# Designing a minibinder against a phage Mu protein F like protein

The target is a phage Mu protein F like protein from Sphingomonadaceae, possibly just one domain of it. The starting design is a 74-residue minibinder with two helices and a tail rich in aspartate and aromatic residues.

Target sequence: MRGDMMVFGFFKRGEPVNFVPTVKFDPMRVTEAIRADLWERIQEFEDLPLGEEQRIFDAAVVMAQRGRDLHHLAKTLEEMGVTKSRASYIAHYLGNRSTALMDVARSRSIGLTEGKWMHSGAACYWTSNPSPSEKAMDAAHKVASGKVFRLDKGLKINGEWTFPGLKPGCKCCTNAIVPGFD

Starting design: SKKFAKFRLKKLQNQLKKVLAALKRMKKNGDDVDPEEIIVLIIEILQDQIRRFLLNFFDDFDDDFFYFYDDDDQ

The binder's first helix lies along target Met118, Asn175 and Phe181. Its second helix runs from target Ile110 and Arg106 past Cys173 to Phe10 and Phe11, and the tail reaches target His92 and Trp126. All structures and binding effects here are model predictions, and experiments might show something different.

Each variant is made from, and compared with, the reference: the best design so far, initially the starting one. Swaps are always in the binder.

## Variant 1

What does p.Leu55Phe do?

Prediction: The swap is expected to be deleterious. Binder Leu55, in the second helix, has no lasting contact with the target, and with phenylalanine there the model cannot place the binder reliably. The ring may be awkward to accommodate, but the contacts offer no explanation.

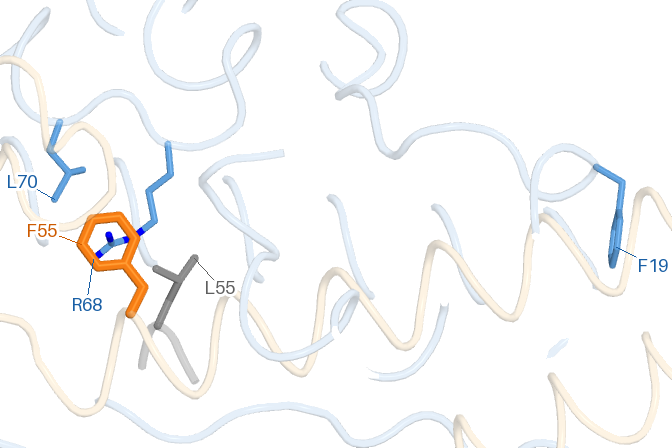
The p.Leu55Phe swap near target Phe19, Arg68 and Leu70, with the old side chain gray, the new one orange and target residues blue. Only one of the repeated predictions is pictured each time, with dashes for its possible hydrogen bonds; some don't hold up in repeat predictions, and the text doesn't count them.

## Variant 2

How do p.Gln15Tyr, p.Lys18Tyr and p.Asn56Lys fare together?

Prediction: They are predicted to diminish binding greatly. In the reference's first helix, Gln15 hydrogen-bonds to target Asn175 and the Ala176 backbone, while Lys18 touches target Phe181 and bonds to the Asp182 backbone. Binder Asn56, in the second helix, sits against target Lys171 and Cys173 and bonds to the Cys172 backbone. The variant has no dependable pose. Disrupted hydrogen bonds, or a new positive charge beside target Lys171, could be responsible.

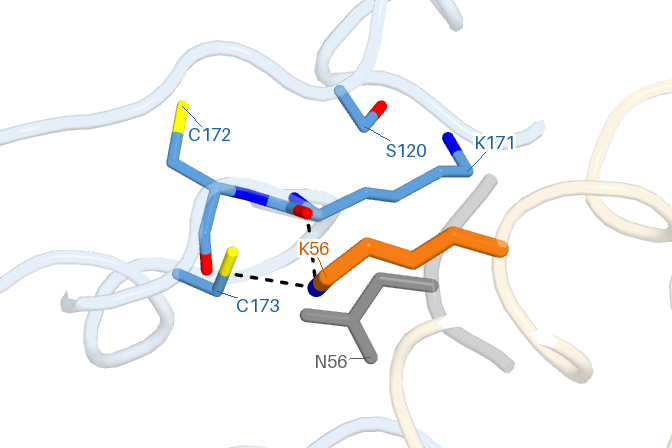
The p.Asn56Lys swap with target Ser120, Lys171, Cys172 and Cys173.

## Variant 3

What follows from p.Ser1Glu, p.Gln13Leu and p.Asp48Glu?

Prediction: The variant is less likely to bind, by the model. Binder Ser1 makes a backbone hydrogen bond with target Gly121, and Gln13, in the first helix, only grazes the target. Binder Asp48, in the second helix, forms salt bridges with target Arg29 and Arg106. Glutamate keeps that charge but reaches farther, which might spoil the fit. With three swaps and an uncertain pose, the cause stays open.

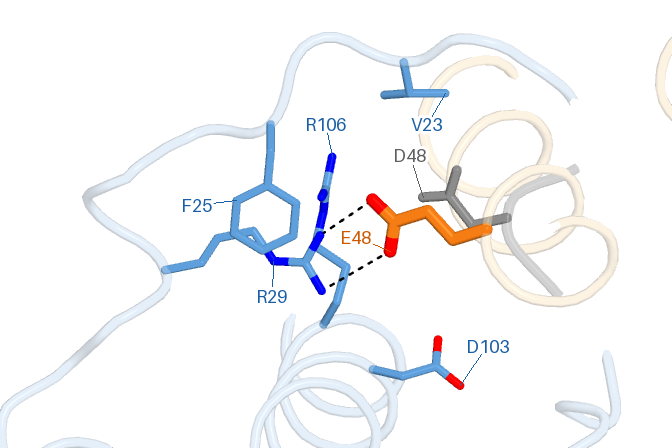
The p.Asp48Glu swap with target Val23, Phe25, Arg29, Asp103 and Arg106.

## Variant 4

What is the effect of p.Phe58Ala with p.Tyr69Ile?

Prediction: This pair is inferior by the score. Binder Phe58, ending the second helix, rests on target Phe11, and Tyr69 in the tail rests on target Val17. Neither smaller replacement keeps a stable contact. The binder shifts, and its Gln15 and Gln49 lose their hydrogen bonds to target Asn175. New bonds to the target backbone elsewhere apparently fail to compensate.

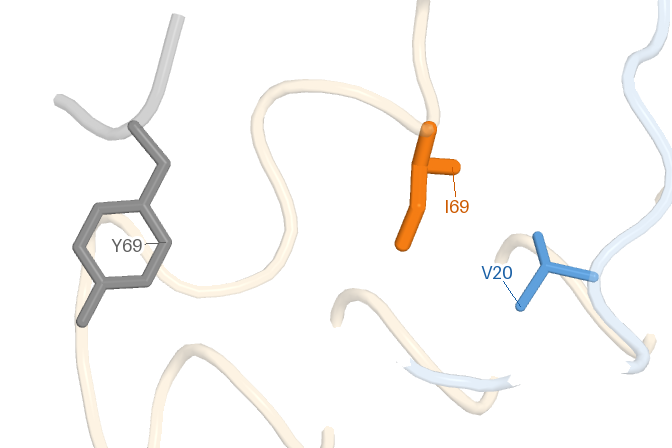
The p.Tyr69Ile swap near target Val20, with the old binder overlaid on the new pose.

## Variant 5

How does the design respond to p.Leu54Glu?

Prediction: It is expected to be a weaker binder. Leu54, in the binder's second helix, leans against target Phe10, whereas glutamate meets target Phe11 in a shifted pose. Hydrogen bonds from binder Gln15, Lys18 and Gln49 are lost, although others form. A carboxylate is costly to strip of water, so it probably suits this aromatic patch less well than leucine.

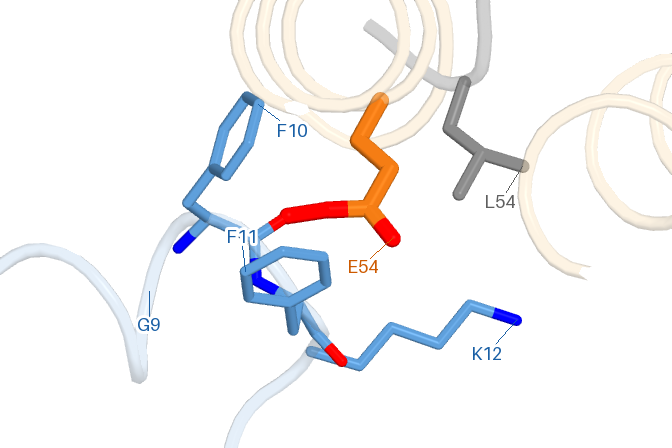
The p.Leu54Glu swap with target Gly9, Phe10, Phe11 and Lys12.

## Variant 6

What happens with p.Asp48Gln and p.Phe58Ile?

Prediction: The combination is predicted to be strongly deleterious. Neutral glutamine cannot replace the salt bridges from binder Asp48 to target Arg29 and Arg106, and isoleucine removes the ring that meets target Phe11. No reliable arrangement emerges. Both positions have now been changed in two unfavorable variants, though never alone.

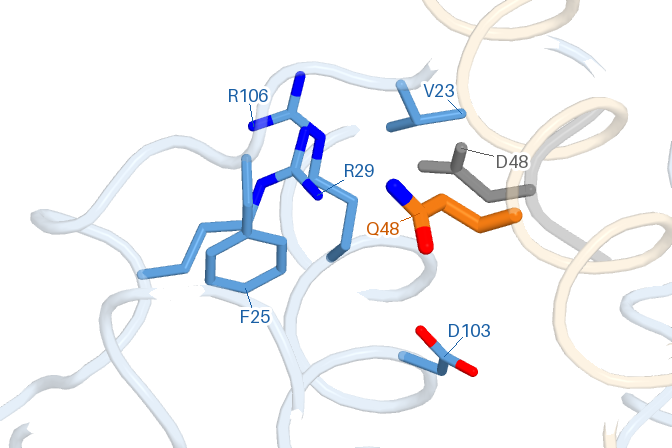
The p.Asp48Gln swap with target Val23, Phe25, Arg29, Asp103 and Arg106.

## Variant 7

How does p.Leu41Phe compare with the reference?

Prediction: It is far less likely to bind, by the model. Binder Leu41, in the second helix, nestles against target Ile110, but with phenylalanine the model finds no convincing docking. Both residues are hydrophobic, so shape is the likely issue: a broad, rigid ring may not fit where leucine does.

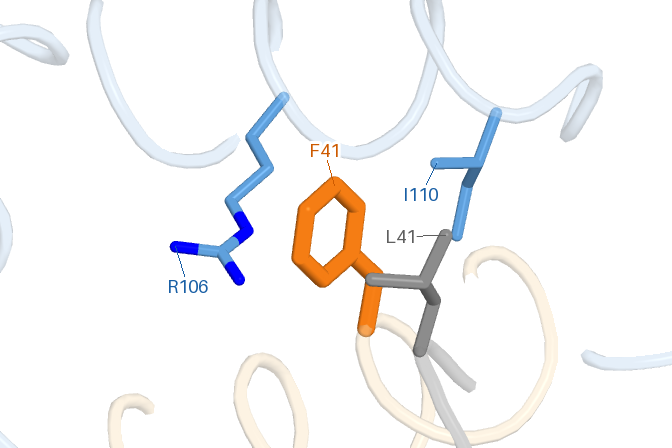
The p.Leu41Phe swap with target Arg106 and Ile110.

## Variant 8

What comes of p.Lys18Leu plus p.Phe57Tyr?

Prediction: The pair is expected to be about neutral. Binder Leu18 only brushes target Phe181 and lacks lysine's bond to the Asp182 backbone. In the second helix, Tyr57 keeps phenylalanine's contacts with target Ser120, Gly121 and Ala122 and adds Phe10. The pose moves, costing hydrogen bonds to target Asn175. Gains and losses may cancel, and the starting design remains the reference.

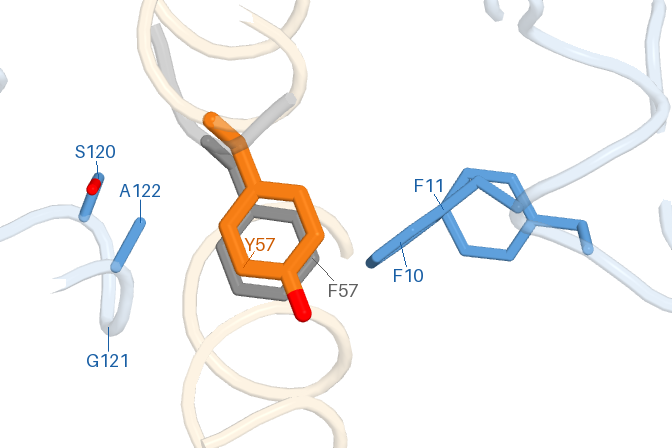
The p.Phe57Tyr swap with target Phe10, Phe11, Ser120, Gly121 and Ala122.

## Variant 9

What does p.Leu23Tyr change?

Prediction: This swap is predicted to boost binding. Neither leucine nor tyrosine at this position in the binder's first helix touches the target consistently. The pose adjusts, and binder Asp59 now presses against target His92, to which it was already hydrogen-bonded. Any benefit seems indirect, and the contacts do little to explain it. Tyr23 is carried forward in the new reference.

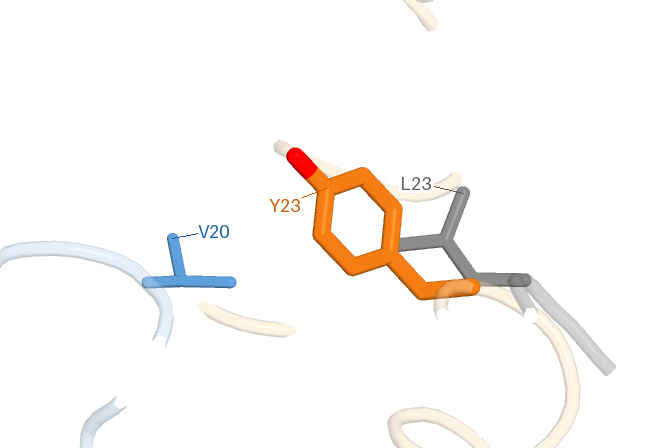
The p.Leu23Tyr swap near target Val20.

## Variant 10

How do p.Gln15Glu, p.Asp59Glu and p.Tyr69Val perform?

Prediction: The variant is expected to be a much weaker binder. Binder Asp59, just past the second helix, has a salt bridge to target Arg68 and hydrogen bonds to His92, Asn96, Trp126 and Lys171. A longer side chain could upset that network. Binder Glu15 gives up the hydrogen-bond donor of glutamine near target Asn175 and Ala176, while Tyr69 has no regular contact to lose in this reference. The pose is unresolved, and no single swap can be blamed.

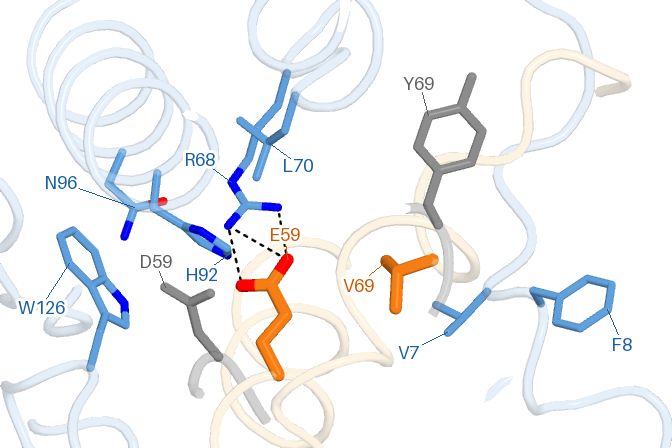
The p.Asp59Glu and p.Tyr69Val swaps with target residues including Arg68, His92, Asn96 and Trp126.

## Variant 11

What results from p.Gln15Lys and p.Lys27Gln?

Prediction: The pair is predicted to be beneficial. Binder Lys15 keeps the hydrogen bonds to target Asn175 and the Ala176 backbone and adds a salt bridge to Asp182. As the pose shifts, binder Lys18 lets go of target Phe181 and Asp182, and binder Lys11 no longer lies close to the like-charged target Lys116. Position 27, in the first helix, makes no lasting contact either way. The salt bridge is a plausible cause, though neither swap is tested alone. Both join the reference.

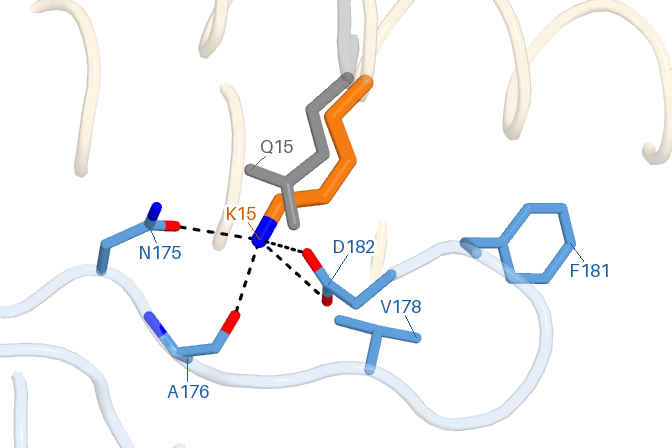
The p.Gln15Lys swap with target Asn175, Ala176, Val178, Phe181 and Asp182.

## Variant 12

Where do p.Val19Leu and p.Arg52Tyr leave the design?

Prediction: Together they are predicted to diminish binding. Binder Leu19, in the first helix, touches target Phe181 just as valine does. Binder Arg52, in the second helix, lies on target Thr99 and pairs with Asp103, though it is near the positive Arg68. Tyrosine keeps Thr99, reaches Cys173 and bonds to the Asn96 backbone, but gives up the salt bridge. The binder also shifts, pulling its Leu9 and Leu54 off target Phe10, which may contribute.

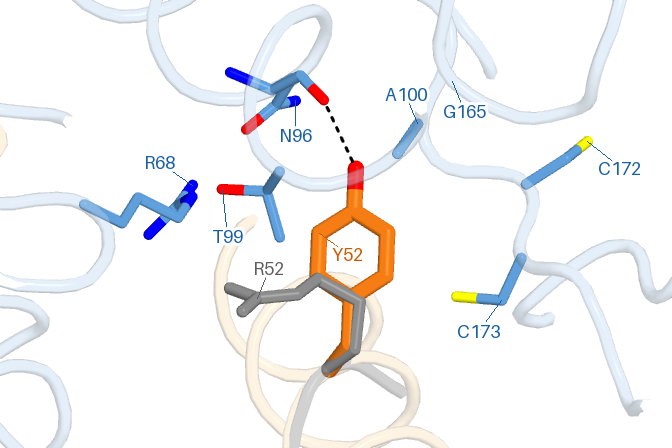
The p.Arg52Tyr swap with target residues including Arg68, Asn96, Thr99 and Cys173.

## Variant 13

What does the model make of p.Asp60Ile?

Prediction: The variant is inferior by the score. Asp60, in the binder's tail, has only a glancing contact with target Lys171, and isoleucine makes no persistent one. In the altered pose, binder Asn56 loses its bond to the target Cys172 backbone, and binder Asp59 its bond to target Trp126. Aspartate may help by holding its neighbors in position.

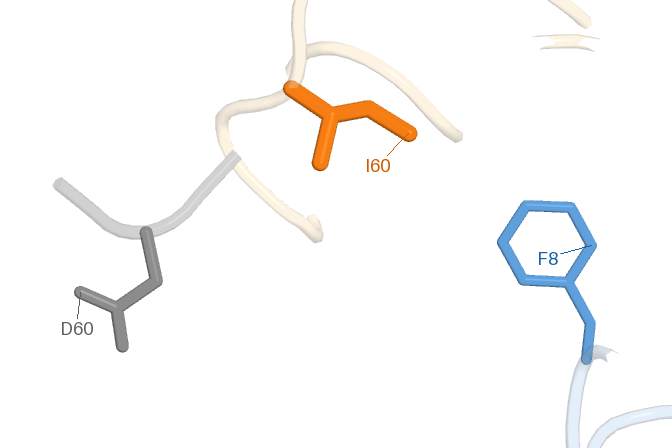
The p.Asp60Ile swap near target Phe8, with the old binder overlaid on the new pose.

## Variant 14

How do p.Lys6Leu and p.Arg52Leu affect the design?

Prediction: Their joint effect is predicted to be essentially neutral. Position 6, in the binder's first helix, trades target Phe10 for Phe11. Binder Leu52 sits on target Thr99 and Asp103, shedding both the salt bridge and the like-charge encounter with target Arg68, while binder Gln49 gains a hydrogen bond to Asp103. Arginine thus looks dispensable, so its lost salt bridge alone probably does not explain variant 12. The reference is unchanged.

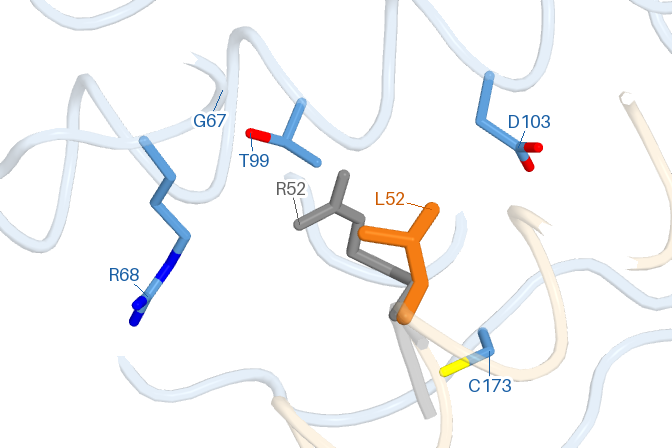
The p.Arg52Leu swap with target Gly67, Arg68, Thr99, Asp103 and Cys173.

## Variant 15

What is the outcome of p.Leu12Met, p.Leu20Gln and p.Asn56His?

Prediction: This variant is expected to be a stronger binder. In the first helix, Met12 keeps leucine's contacts with target Met118 and Asn175, and position 20 remains without a stable partner. Binder His56 retains target Lys171 but leaves Cys172 and Cys173. The binder resettles: its Leu46 meets target Val178, and its Gln49 bonds to target Asp103 as Arg52 releases it. This repacking may explain the gain, but no swap can be credited individually. All three enter the reference.

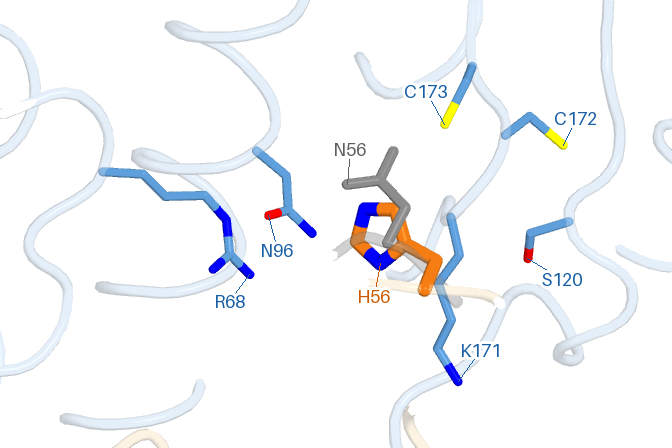
The p.Asn56His swap with target Arg68, Asn96, Ser120, Lys171, Cys172 and Cys173.

## Variant 16

What difference does p.Phe66Glu make?

Prediction: The swap is predicted to be about neutral. Binder Phe66, in the tail, touches target Phe19 in the starting design but has no regular partner in this reference, and neither does glutamate. The pose changes, bringing binder Phe68 against target Ser88, Tyr89 and Trp126 with no clear benefit. The swap is not kept.

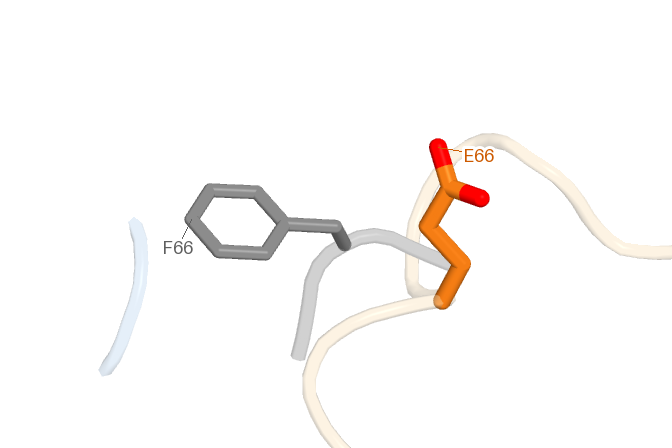
The p.Phe66Glu swap, with no target residue close enough to be drawn.

## Variant 17

How does p.Lys15Tyr turn out?

Prediction: It is predicted to diminish binding sharply. Binder Tyr15 still touches target Phe181 and Asp182 and gains a bond to the Val178 backbone. However, lysine's salt bridge to Asp182 and hydrogen bonds to Asn175 and Ala176 disappear. In the shifted pose, binder Leu46 leaves target Val178, and binder Gln49 loses a bond to target Ser107. This isolated swap suggests that the site favors a slender, flexible donor over a ring, consistent with variant 2.

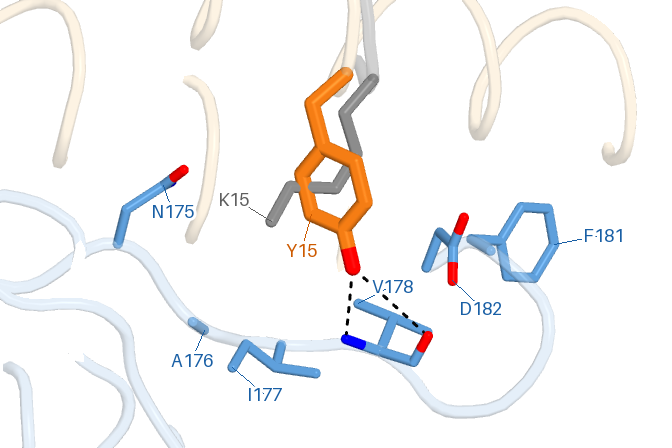
The p.Lys15Tyr swap with target Asn175, Ala176, Ile177, Val178, Phe181 and Asp182.

## Variant 18

What do p.Phe66Glu and p.Tyr69Ile do in combination?

Prediction: They are roughly equivalent to the reference by the score. Binder Glu66 again finds no partner. Binder Tyr69 only skims target His71, whereas isoleucine settles against target Trp126 as the pose moves. The tolerance of Ile69 hints that p.Phe58Ala was the costly swap in variant 4, although the background differs. Neither swap is kept.

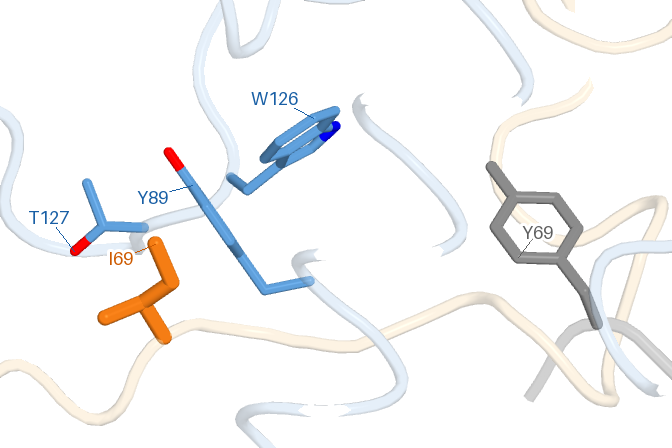
The p.Tyr69Ile swap with target Tyr89, Trp126 and Thr127, the old binder overlaid on the new pose.

## What this target wants

The best design is variant 15, carrying p.Leu12Met, p.Gln15Lys, p.Leu20Gln, p.Leu23Tyr, p.Lys27Gln and p.Asn56His. It is expected to be a much stronger binder than the starting design, and its interface is modelled with confidence.

Final design: SKKFAKFRLKKMQNKLKKVQAAYKRMQKNGDDVDPEEIIVLIIEILQDQIRRFLLHFFDDFDDDFFYFYDDDDQ

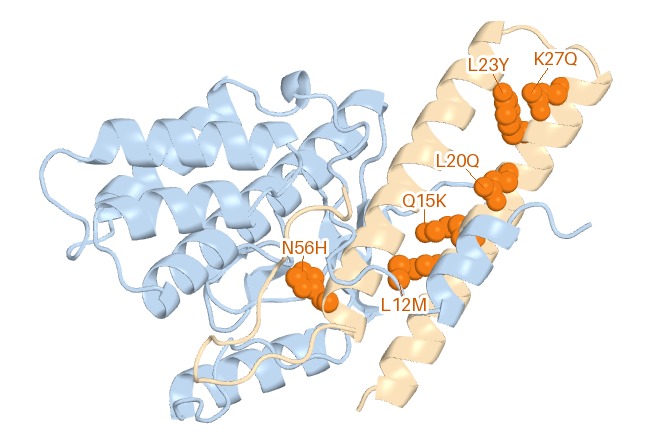
The whole final complex, with the target pale blue, the binder pale orange and side chains that differ from the start as orange spheres.

Along the binder's first helix, the predictions favor a flexible hydrogen-bond donor at position 15, with lysine reaching target Asn175, Ala176 and Asp182. Nonpolar side chains surround it: binder Met12 on target Met118, and binder Val19 and Ala22 on target Phe181.

In the second helix, they favor aliphatic residues, with binder Leu41 and Ile45 on target Ile110, Ile42 and Leu46 on target Val178, and Leu54 on target Phe11. Binder Phe53 covers target Met118. Acidic binder Glu44 and Asp48 meet target Arg106, with Asp48 also reaching Arg29, and binder Gln49 bonds to target Asp103, Ser107, Asn175 and Ala176. Several of these positions are never varied, so their support comes from the modelled structure alone.

The predictions disfavor aromatic rings at binder positions 15, 41 and 55, glutamate at 54 and isoleucine at 60. Changing binder Asp48, Phe58 or Asp59 also looks risky, although that evidence comes from combined swaps, and the last two are not among the final design's contacts. Tail positions 66 and 69 appear more forgiving.